# Mutating a nanobody against sulfur reduction protein DsrE

Target, sulfur reduction protein DsrE: MKHLILLNDPPYGTERSFNGLRLAYALAKSDPESEITVFLMADAVLCAKTGQKTPEGFYNIERMLHRVFTVKGRVLMCGSGMDARGLTEAEVIEGASRSTMDKLAEATLAADKMLVF

Starting nanobody binder, numbered sequentially along its chain: QVQLQESGGGLVQAGGSLRLSCAASGSNFRLAAAGWYRQAPGKQRELVAHSSKPDFIEYADSVKGRFTISRDNAKNTVYLQMNSLKPEDTAVYYCNALFRLSSDSNEYYWGQGTQVTVSS

Every structure and binding outcome here comes from computation, and nothing has been measured.

## Trial 1

Does F56→L/S103→T/D104→V/N106→S improve or worsen predicted binding to the target? It worsens it greatly, and the starting design remains the running best.

In the starting binder, F56 in CDR2 lies against target R63 and H66. In CDR3, N106 rests on target G95 and hydrogen-bonds to target S97, while binder S103 and D104 only skim the surface. The variant cannot be placed reliably on the target. Losing the ring at 56 or the amide at 106 may matter, but the four mutations cannot be judged separately.

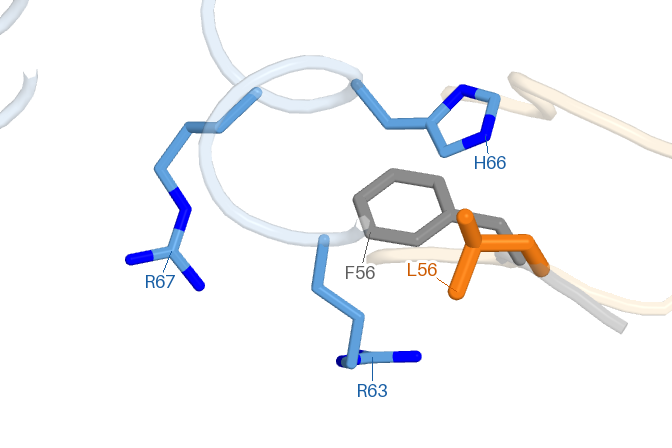
F56→L laid onto the earlier design's pose, with the old side chain gray, the new one orange and target R63, H66 and R67 blue. These views use one predicted model apiece and draw its polar contacts as dashes; the text follows the consensus of the predictions, so the two can differ.

## Trial 2

Is the K53→S variant predicted to enhance binding to the target? Yes, by a large margin, and it becomes the running best.

Binder K53, in CDR2, forms a salt bridge with target E62 and leans on target H66. Serine gives up the salt bridge and hardly reaches H66, yet binder F56 now also lies against E62. Perhaps the long lysine crowds this helix, and a short side chain lets the nearby ring settle. A salt bridge is not always worth keeping.

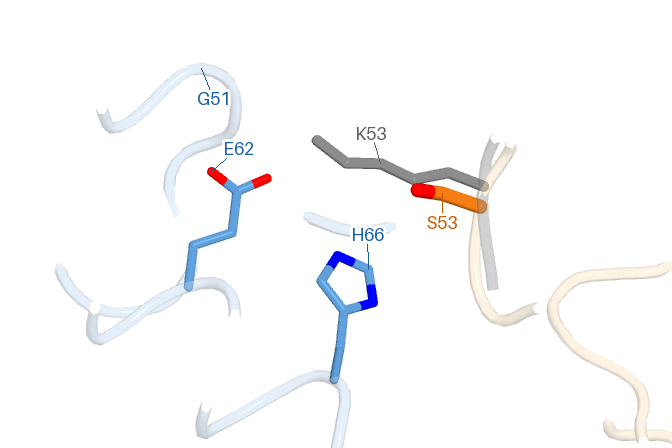
K53→S, shown with target G51, E62 and H66.

## Trial 3

In which direction does predicted binding move with F56→W? Nowhere; it stays about flat, and the running best keeps F56.

Tryptophan covers the same target residues as phenylalanine, E62, R63 and H66, and adds a hydrogen bond to E62. Binder L47 and S52 also gain contact with target T70 and F69, respectively. These additions bring no clear benefit, which suggests that phenylalanine already supplies what this patch needs.

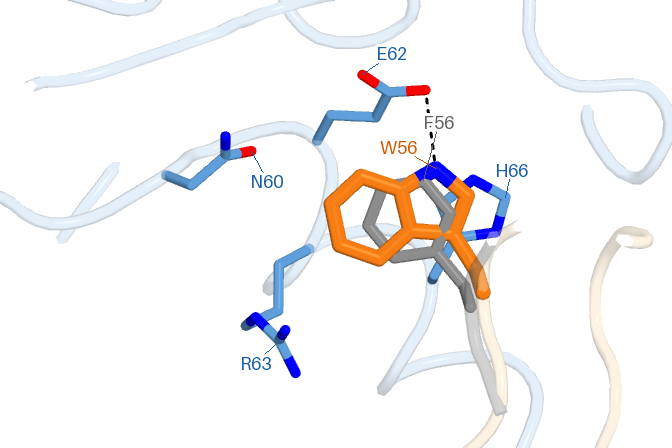
F56→W, shown with target N60, E62, R63 and H66.

## Trial 4

What is the effect of E58→F on predicted binding? Positive. The mutation joins K53→S in the running best.

Binder E58, in CDR2, makes a salt bridge with target R67. Phenylalanine instead spreads across target R63, H66, R67 and T70. Elsewhere, binder S52 gains a hydrogen bond to the backbone of target H66, and binder N106 loses its bond to target S97. Arginine offers a hydrocarbon stem and a flat head as well as a charge, so broad packing by a ring plausibly outweighs the lost ion pair.

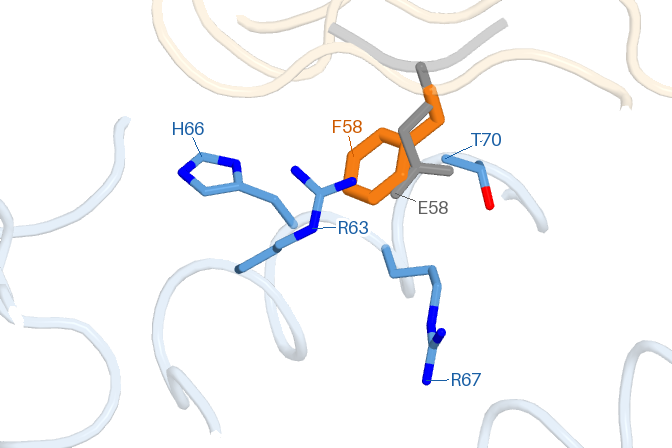
E58→F, shown with target R63, H66, R67 and T70.

## Trial 5

With N106→T, is the binder expected to become less sticky toward the target? No, it is about equally sticky in the prediction, and N106 stays.

In the running best, binder N106 hydrogen-bonds to the backbone of target E94 and G95, and its own backbone bonds to target R74. Threonine keeps only the link to R74. The bonds to E94 and G95 therefore seem to contribute little in this design.

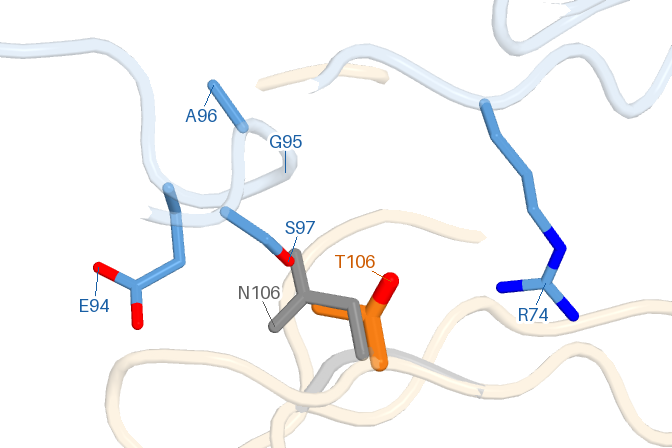
N106→T, shown with target R74, E94, G95, A96 and S97.

## Trial 6

Is the F56→Y variant predicted to hold onto the target as well as before? Yes, about as well, so the running best is unchanged.

Tyrosine preserves the ring's contacts with target E62, R63 and H66 and adds a hydrogen bond to E62. As with tryptophan, the extra bond makes no evident difference, possibly because both partners must give up bonds to water to form it.

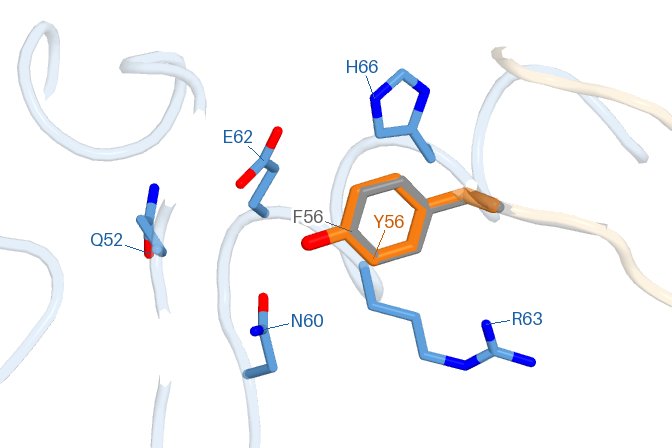
F56→Y, shown with target Q52, N60, E62, R63 and H66.

## Trial 7

Does L31→D/F58→Y/N106→T/E107→D improve or worsen modelled binding? It worsens it sharply, and none of these mutations is kept.

Beforehand, binder L31 in CDR1 grazes target E94, binder F58 covers the target helix, and binder N106 and E107 engage target R74, the latter through a salt bridge. The variant has no dependable bound structure. N106→T is neutral alone, which points to the other mutations or their combination. Aspartate at 31 could repel E94, and at 107 it may be too short to reach R74.

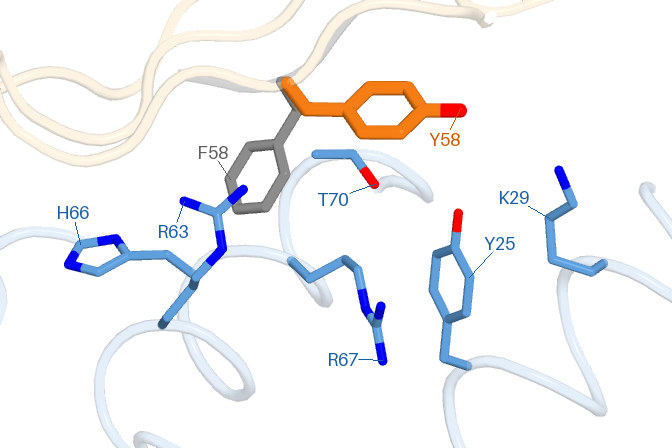
F58→Y laid onto the earlier design's pose, with target Y25, K29, R63, H66, R67 and T70.

## Trial 8

Does the N28→S/R100→T/D104→T/S105→R variant enhance predicted binding? Yes, it does, and all four mutations enter the running best.

In CDR3, binder R100 lies against target E94 and hydrogen-bonds to the backbone of target E94 and A96, whereas T100 merely brushes target G95. Binder T104 now settles against target R98. Binder N106 trades its bonds to the target backbone at E94 and G95 for bonds to A96 and S97, and binder S52 loses its bond to the backbone of target H66.

Before and after, binder position 28 makes no lasting contact and 105 only skims target S97. CDR3 may be reseating along the target strand, though no single mutation can take the credit.

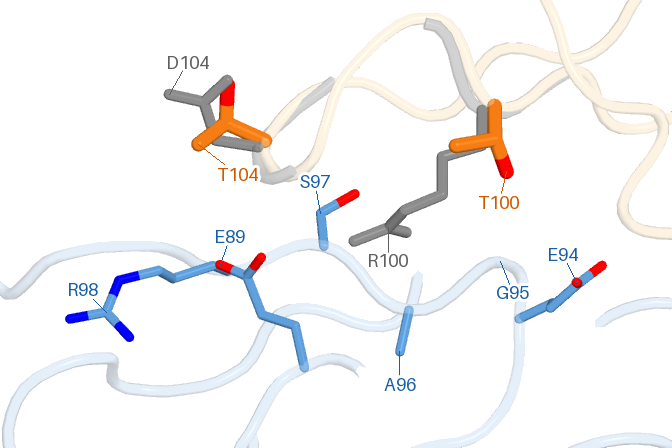
R100→T/D104→T, shown with target E89, E94, G95, A96, S97 and R98.

## Trial 9

Which way does computed binding move with A32→R/S103→T/N106→H/Y108→H? Steeply downward, so the running best stands.

Binder R32, in CDR1, gains a salt bridge with target E94, but binder R30 loses its own. In CDR3, T103 drops the backbone pairing with target R98, T104 comes away from that residue, and H106 lacks the hydrogen bond to target S97. Binder Y108 touches target F69, K72 and G73 and bonds to the G73 backbone, while histidine retains only K72. The decline probably reflects these losses together.

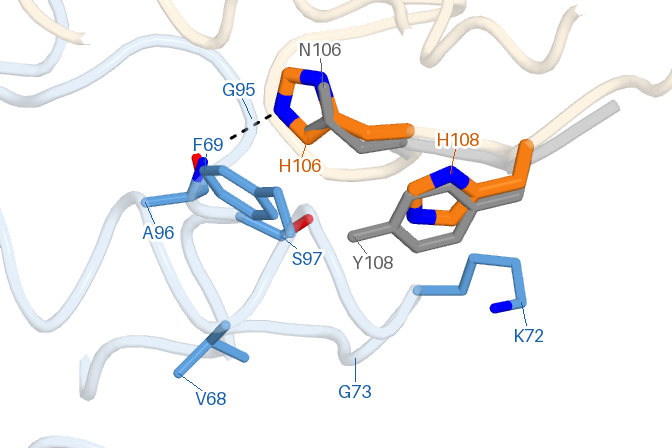
Y108→H/N106→H, shown with target V68, F69, K72, G73, G95, A96 and S97.

## Trial 10

What does S52→L/F56→E/R105→G/Y108→F do to predicted binding? Harm. The loss is large, and the variant is set aside.

No trustworthy placement emerges, so only the old contacts offer clues. Leucine's side chain cannot make the hydrogen bond from binder S52 to target H66. Glutamate at 56 replaces a ring with a negative charge beside target E62. Glycine at 105 may loosen CDR3, and phenylalanine at 108 lacks the hydroxyl that presumably bonds to target G73. Any of these could contribute.

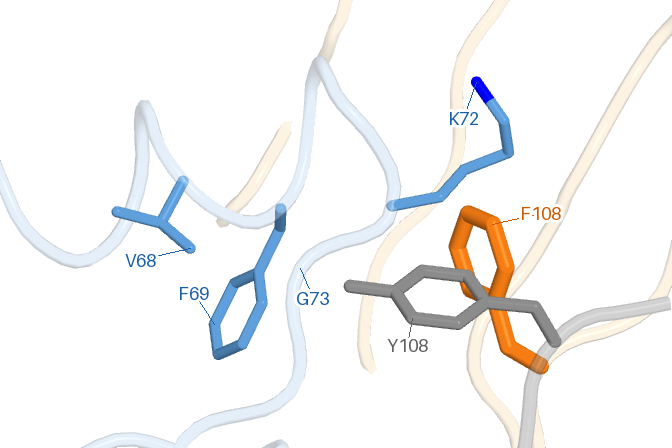
Y108→F laid onto the earlier design's pose, with target V68, F69, K72 and G73.

## Trial 11

With N96→T, does the modelled binder become less sticky toward the target? Yes, it is predicted to be less sticky, and N96 is retained.

Binder N96, at the base of CDR3, sits against target K72, which threonine scarcely reaches. Binder N106 gains a hydrogen bond to the backbone of target G95, but this does not compensate. The shorter, branched side chain appears to fit the lysine less well.

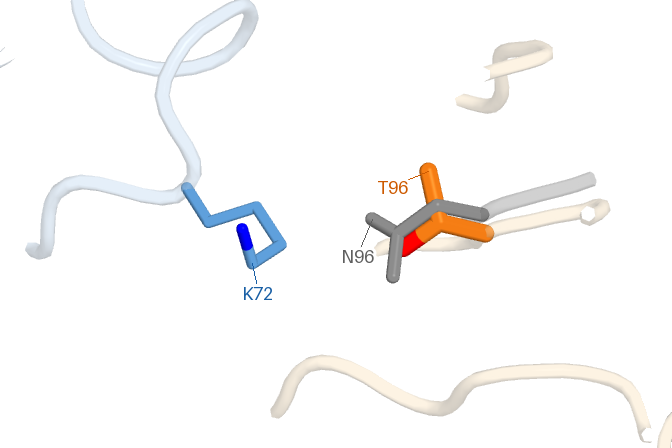
N96→T, shown with target K72.

## Trial 12

Is the H50→S/N96→D/L98→V/Y108→P variant expected to hold on as well as the running best? No, its predicted hold is far weaker, and it is dropped.

Binder H50, L98 and Y108 all contact target F69, while binder N96 and Y108 meet target K72. The variant cannot be positioned with any certainty. Shrinking the side chains around F69 probably hollows out this region, and proline may distort CDR3. Any attraction between the new aspartate and K72 is evidently too little to rescue it.

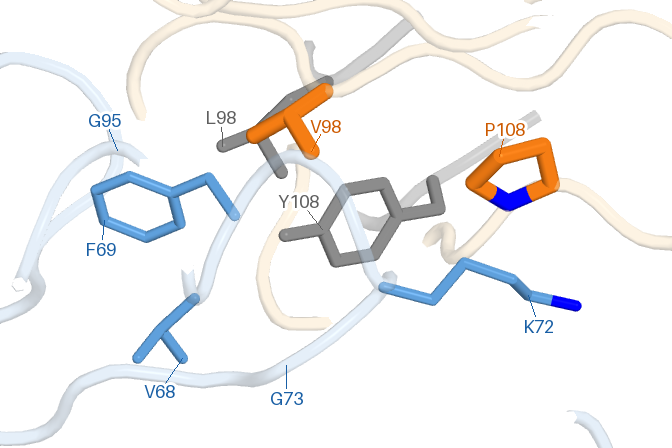
Y108→P/L98→V, shown with target V68, F69, K72, G73 and G95.

## Trial 13

Can you tell whether T100→F improves or worsens predicted binding? It worsens it, so threonine stays.

Binder T100 lightly touches target G95, and phenylalanine makes similarly faint contact with target E94. Binder N106 even gains hydrogen bonds to target R74 and G95, so the contacts do not explain the decline. One possibility is that a large nonpolar ring finds nowhere to bury itself here.

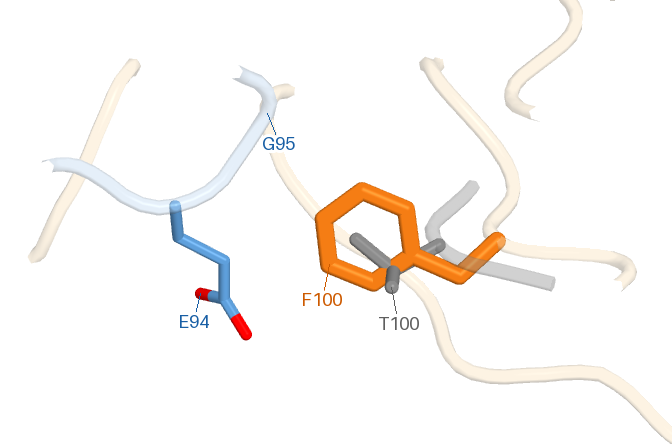
T100→F, shown with target E94 and G95.

## Trial 14

Does the A32→T/L98→N/S103→H/T104→V variant enhance computed binding? No, it reduces it greatly, and the running best is unchanged.

Binder T32 keeps alanine's contact with target E94, but the three mutated CDR3 positions all disengage. N98 loses leucine's contact with target F69 and G95, while H103 and V104 both leave target R98. Binder N106 also loses its bond to the backbone of target A96. A polar amide is probably a poor partner for F69, although its effect is not isolated.

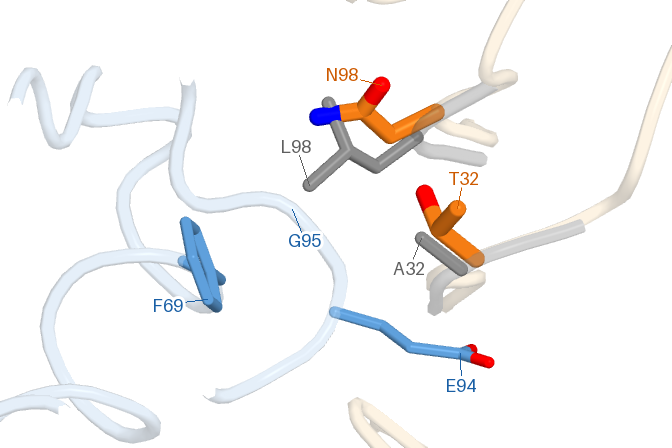
A32→T/L98→N, shown with target F69, E94 and G95.

## Trial 15

In which direction does predicted binding move with F56→P? Far downward, and F56 remains.

Binder F56 lies across target E62, R63 and H66, and with proline there the complex has no reliable arrangement. Proline removes the aromatic face and constrains the backbone, either of which could be responsible. Since tryptophan and tyrosine are tolerated, a preference for an aromatic ring is a reasonable inference.

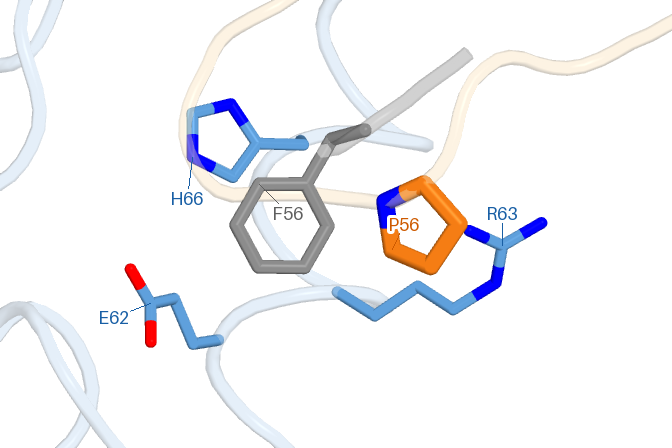
F56→P laid onto the earlier design's pose, with target E62, R63 and H66.

## Trial 16

What is the effect of R30→P/A32→D/T100→W/N106→D on modelled binding? Strongly negative, and nothing is carried forward.

In the running best, binder R30 and A32 engage target E94, binder T100 skims target G95, and binder N106 bonds to target A96 and S97. The variant's position is too uncertain to reveal new contacts. Removing a positive charge and adding two negative ones near E94 plausibly causes repulsion, and the proline and bulky tryptophan may add strain.

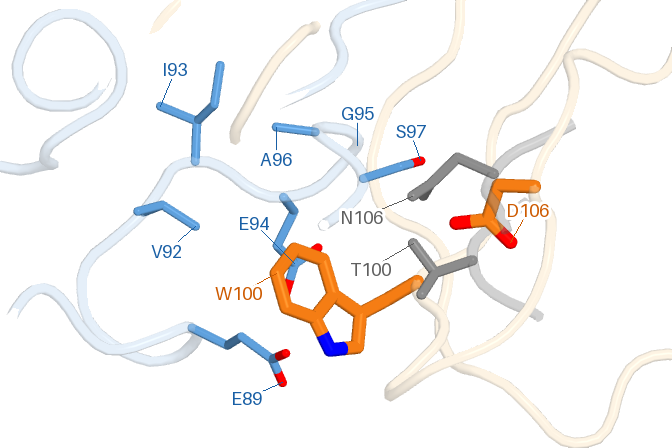
N106→D/T100→W laid onto the earlier design's pose, with target E89 and V92 through S97.

## Trial 17

With Y108→R, is the binder predicted to become less sticky? Yes, much less, so the running best keeps Y108.

Binder Y108 nestles against target F69, K72 and G73 and hydrogen-bonds to the G73 backbone. The arginine variant yields no convincing bound structure. It removes the ring and would put a positive charge beside K72, both likely drawbacks. This single mutation marks position 108 as sensitive.

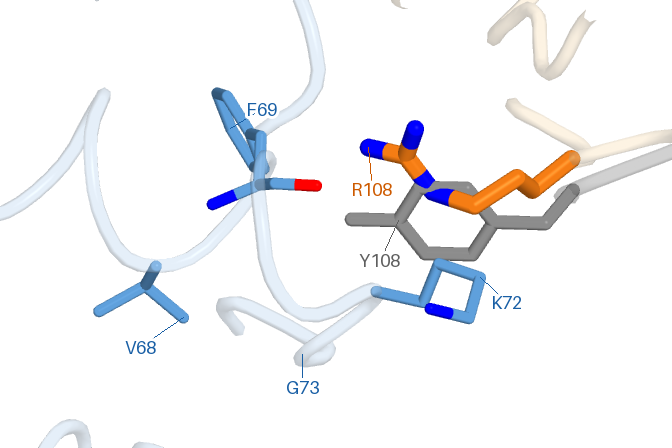
Y108→R laid onto the earlier design's pose, with target V68, F69, K72 and G73.

## Trial 18

With the mutations of trial 8 now in place, does the F56→Y variant hold on as well as the running best? Yes, it is predicted to hold about as well, and F56 stays.

Tyrosine again keeps the contacts with target E62, R63 and H66 and bonds to E62. Binder S52 also regains its bond to the backbone of target H66. The repeated result supports the idea that the ring matters more than the added hydroxyl.

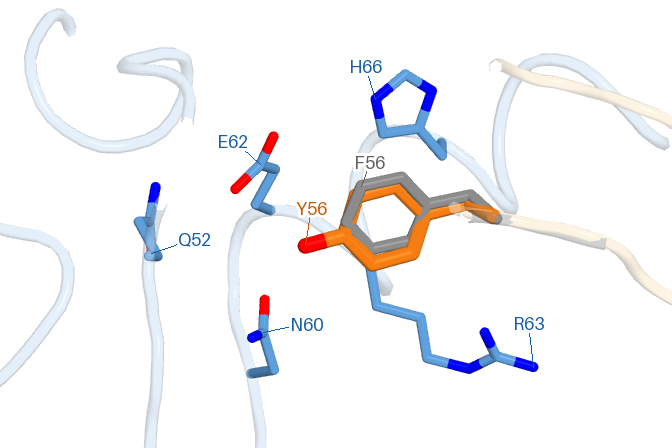
F56→Y, shown with target Q52, N60, E62, R63 and H66.

## Trial 19

Does S103→E improve or worsen predicted binding? Neither; it looks neutral, and S103 is retained.

Binder S103 pairs with target R98 through a hydrogen bond between their backbones, which glutamate preserves. The longer side chain adds contact with target E89 and R98 but brings its negative charge close to that of E89. The packing and repulsion may roughly cancel.

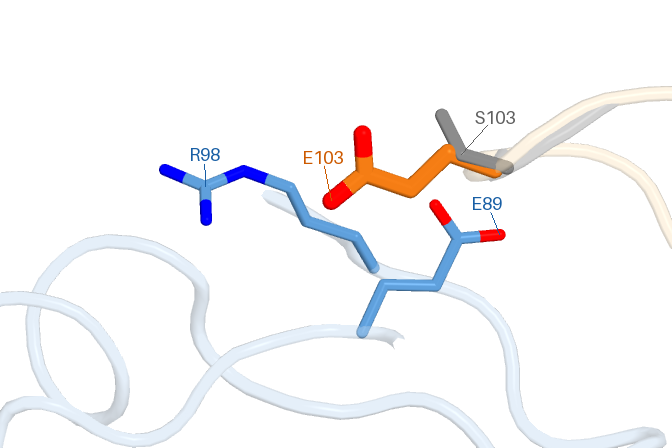
S103→E, shown with target E89 and R98.

## The final design and what the target favors

The best design overall comes from trial 8. It carries N28→S/K53→S/E58→F/R100→T/D104→T/S105→R, has a confidently modelled interface and is predicted to bind far better than the starting design.

Final sequence: QVQLQESGGGLVQAGGSLRLSCAASGSSFRLAAAGWYRQAPGKQRELVAHSSSPDFIFYADSVKGRFTISRDNAKNTVYLQMNSLKPEDTAVYYCNALFTLSSTRNEYYWGQGTQVTVSS

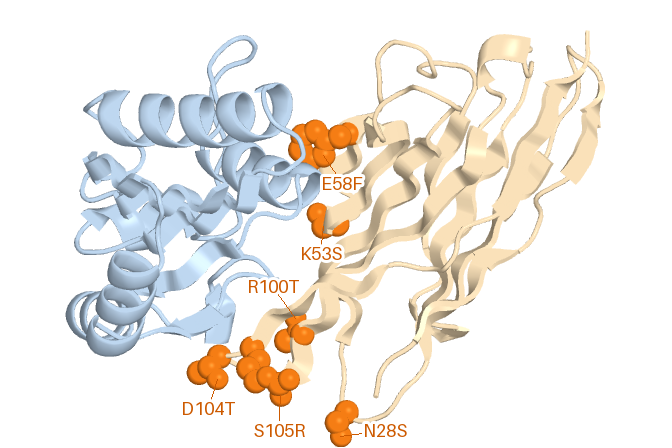
The whole final complex, with the target pale blue, the binder pale orange and side chains that differ from the start as orange spheres.

Along the target helix from E62 to T70, the predictions favor aromatic packing: phenylalanine at binder position 58 and phenylalanine, tyrosine or tryptophan at 56. They prefer a small serine to lysine at 53. Binder S52 hydrogen-bonds to target H66, while framework residues Y37 and L47, never varied, meet target T70.

Around target F69 and K72, they favor keeping the binder's tyrosine at 108 and asparagine at 96. The binder's H50 ring, nonpolar L98 and framework W110 complete this patch, though none is tested alone.

From target E94 to R98, the favored design has a positive R30 and small A32 facing E94, with compact polar residues in CDR3. Binder S103 pairs through its backbone, T104 supplies packing and N106 supplies hydrogen bonds.

In the binder, the predictions argue against proline at 56, threonine at 96, phenylalanine at 100 and arginine at 108. Less directly, they discourage new acidic residues near target E94 and smaller side chains around target F69. Overall, they favor well-seated rings on the helix and an intact CDR3 contact surface over simply adding hydrogen bonds or salt bridges.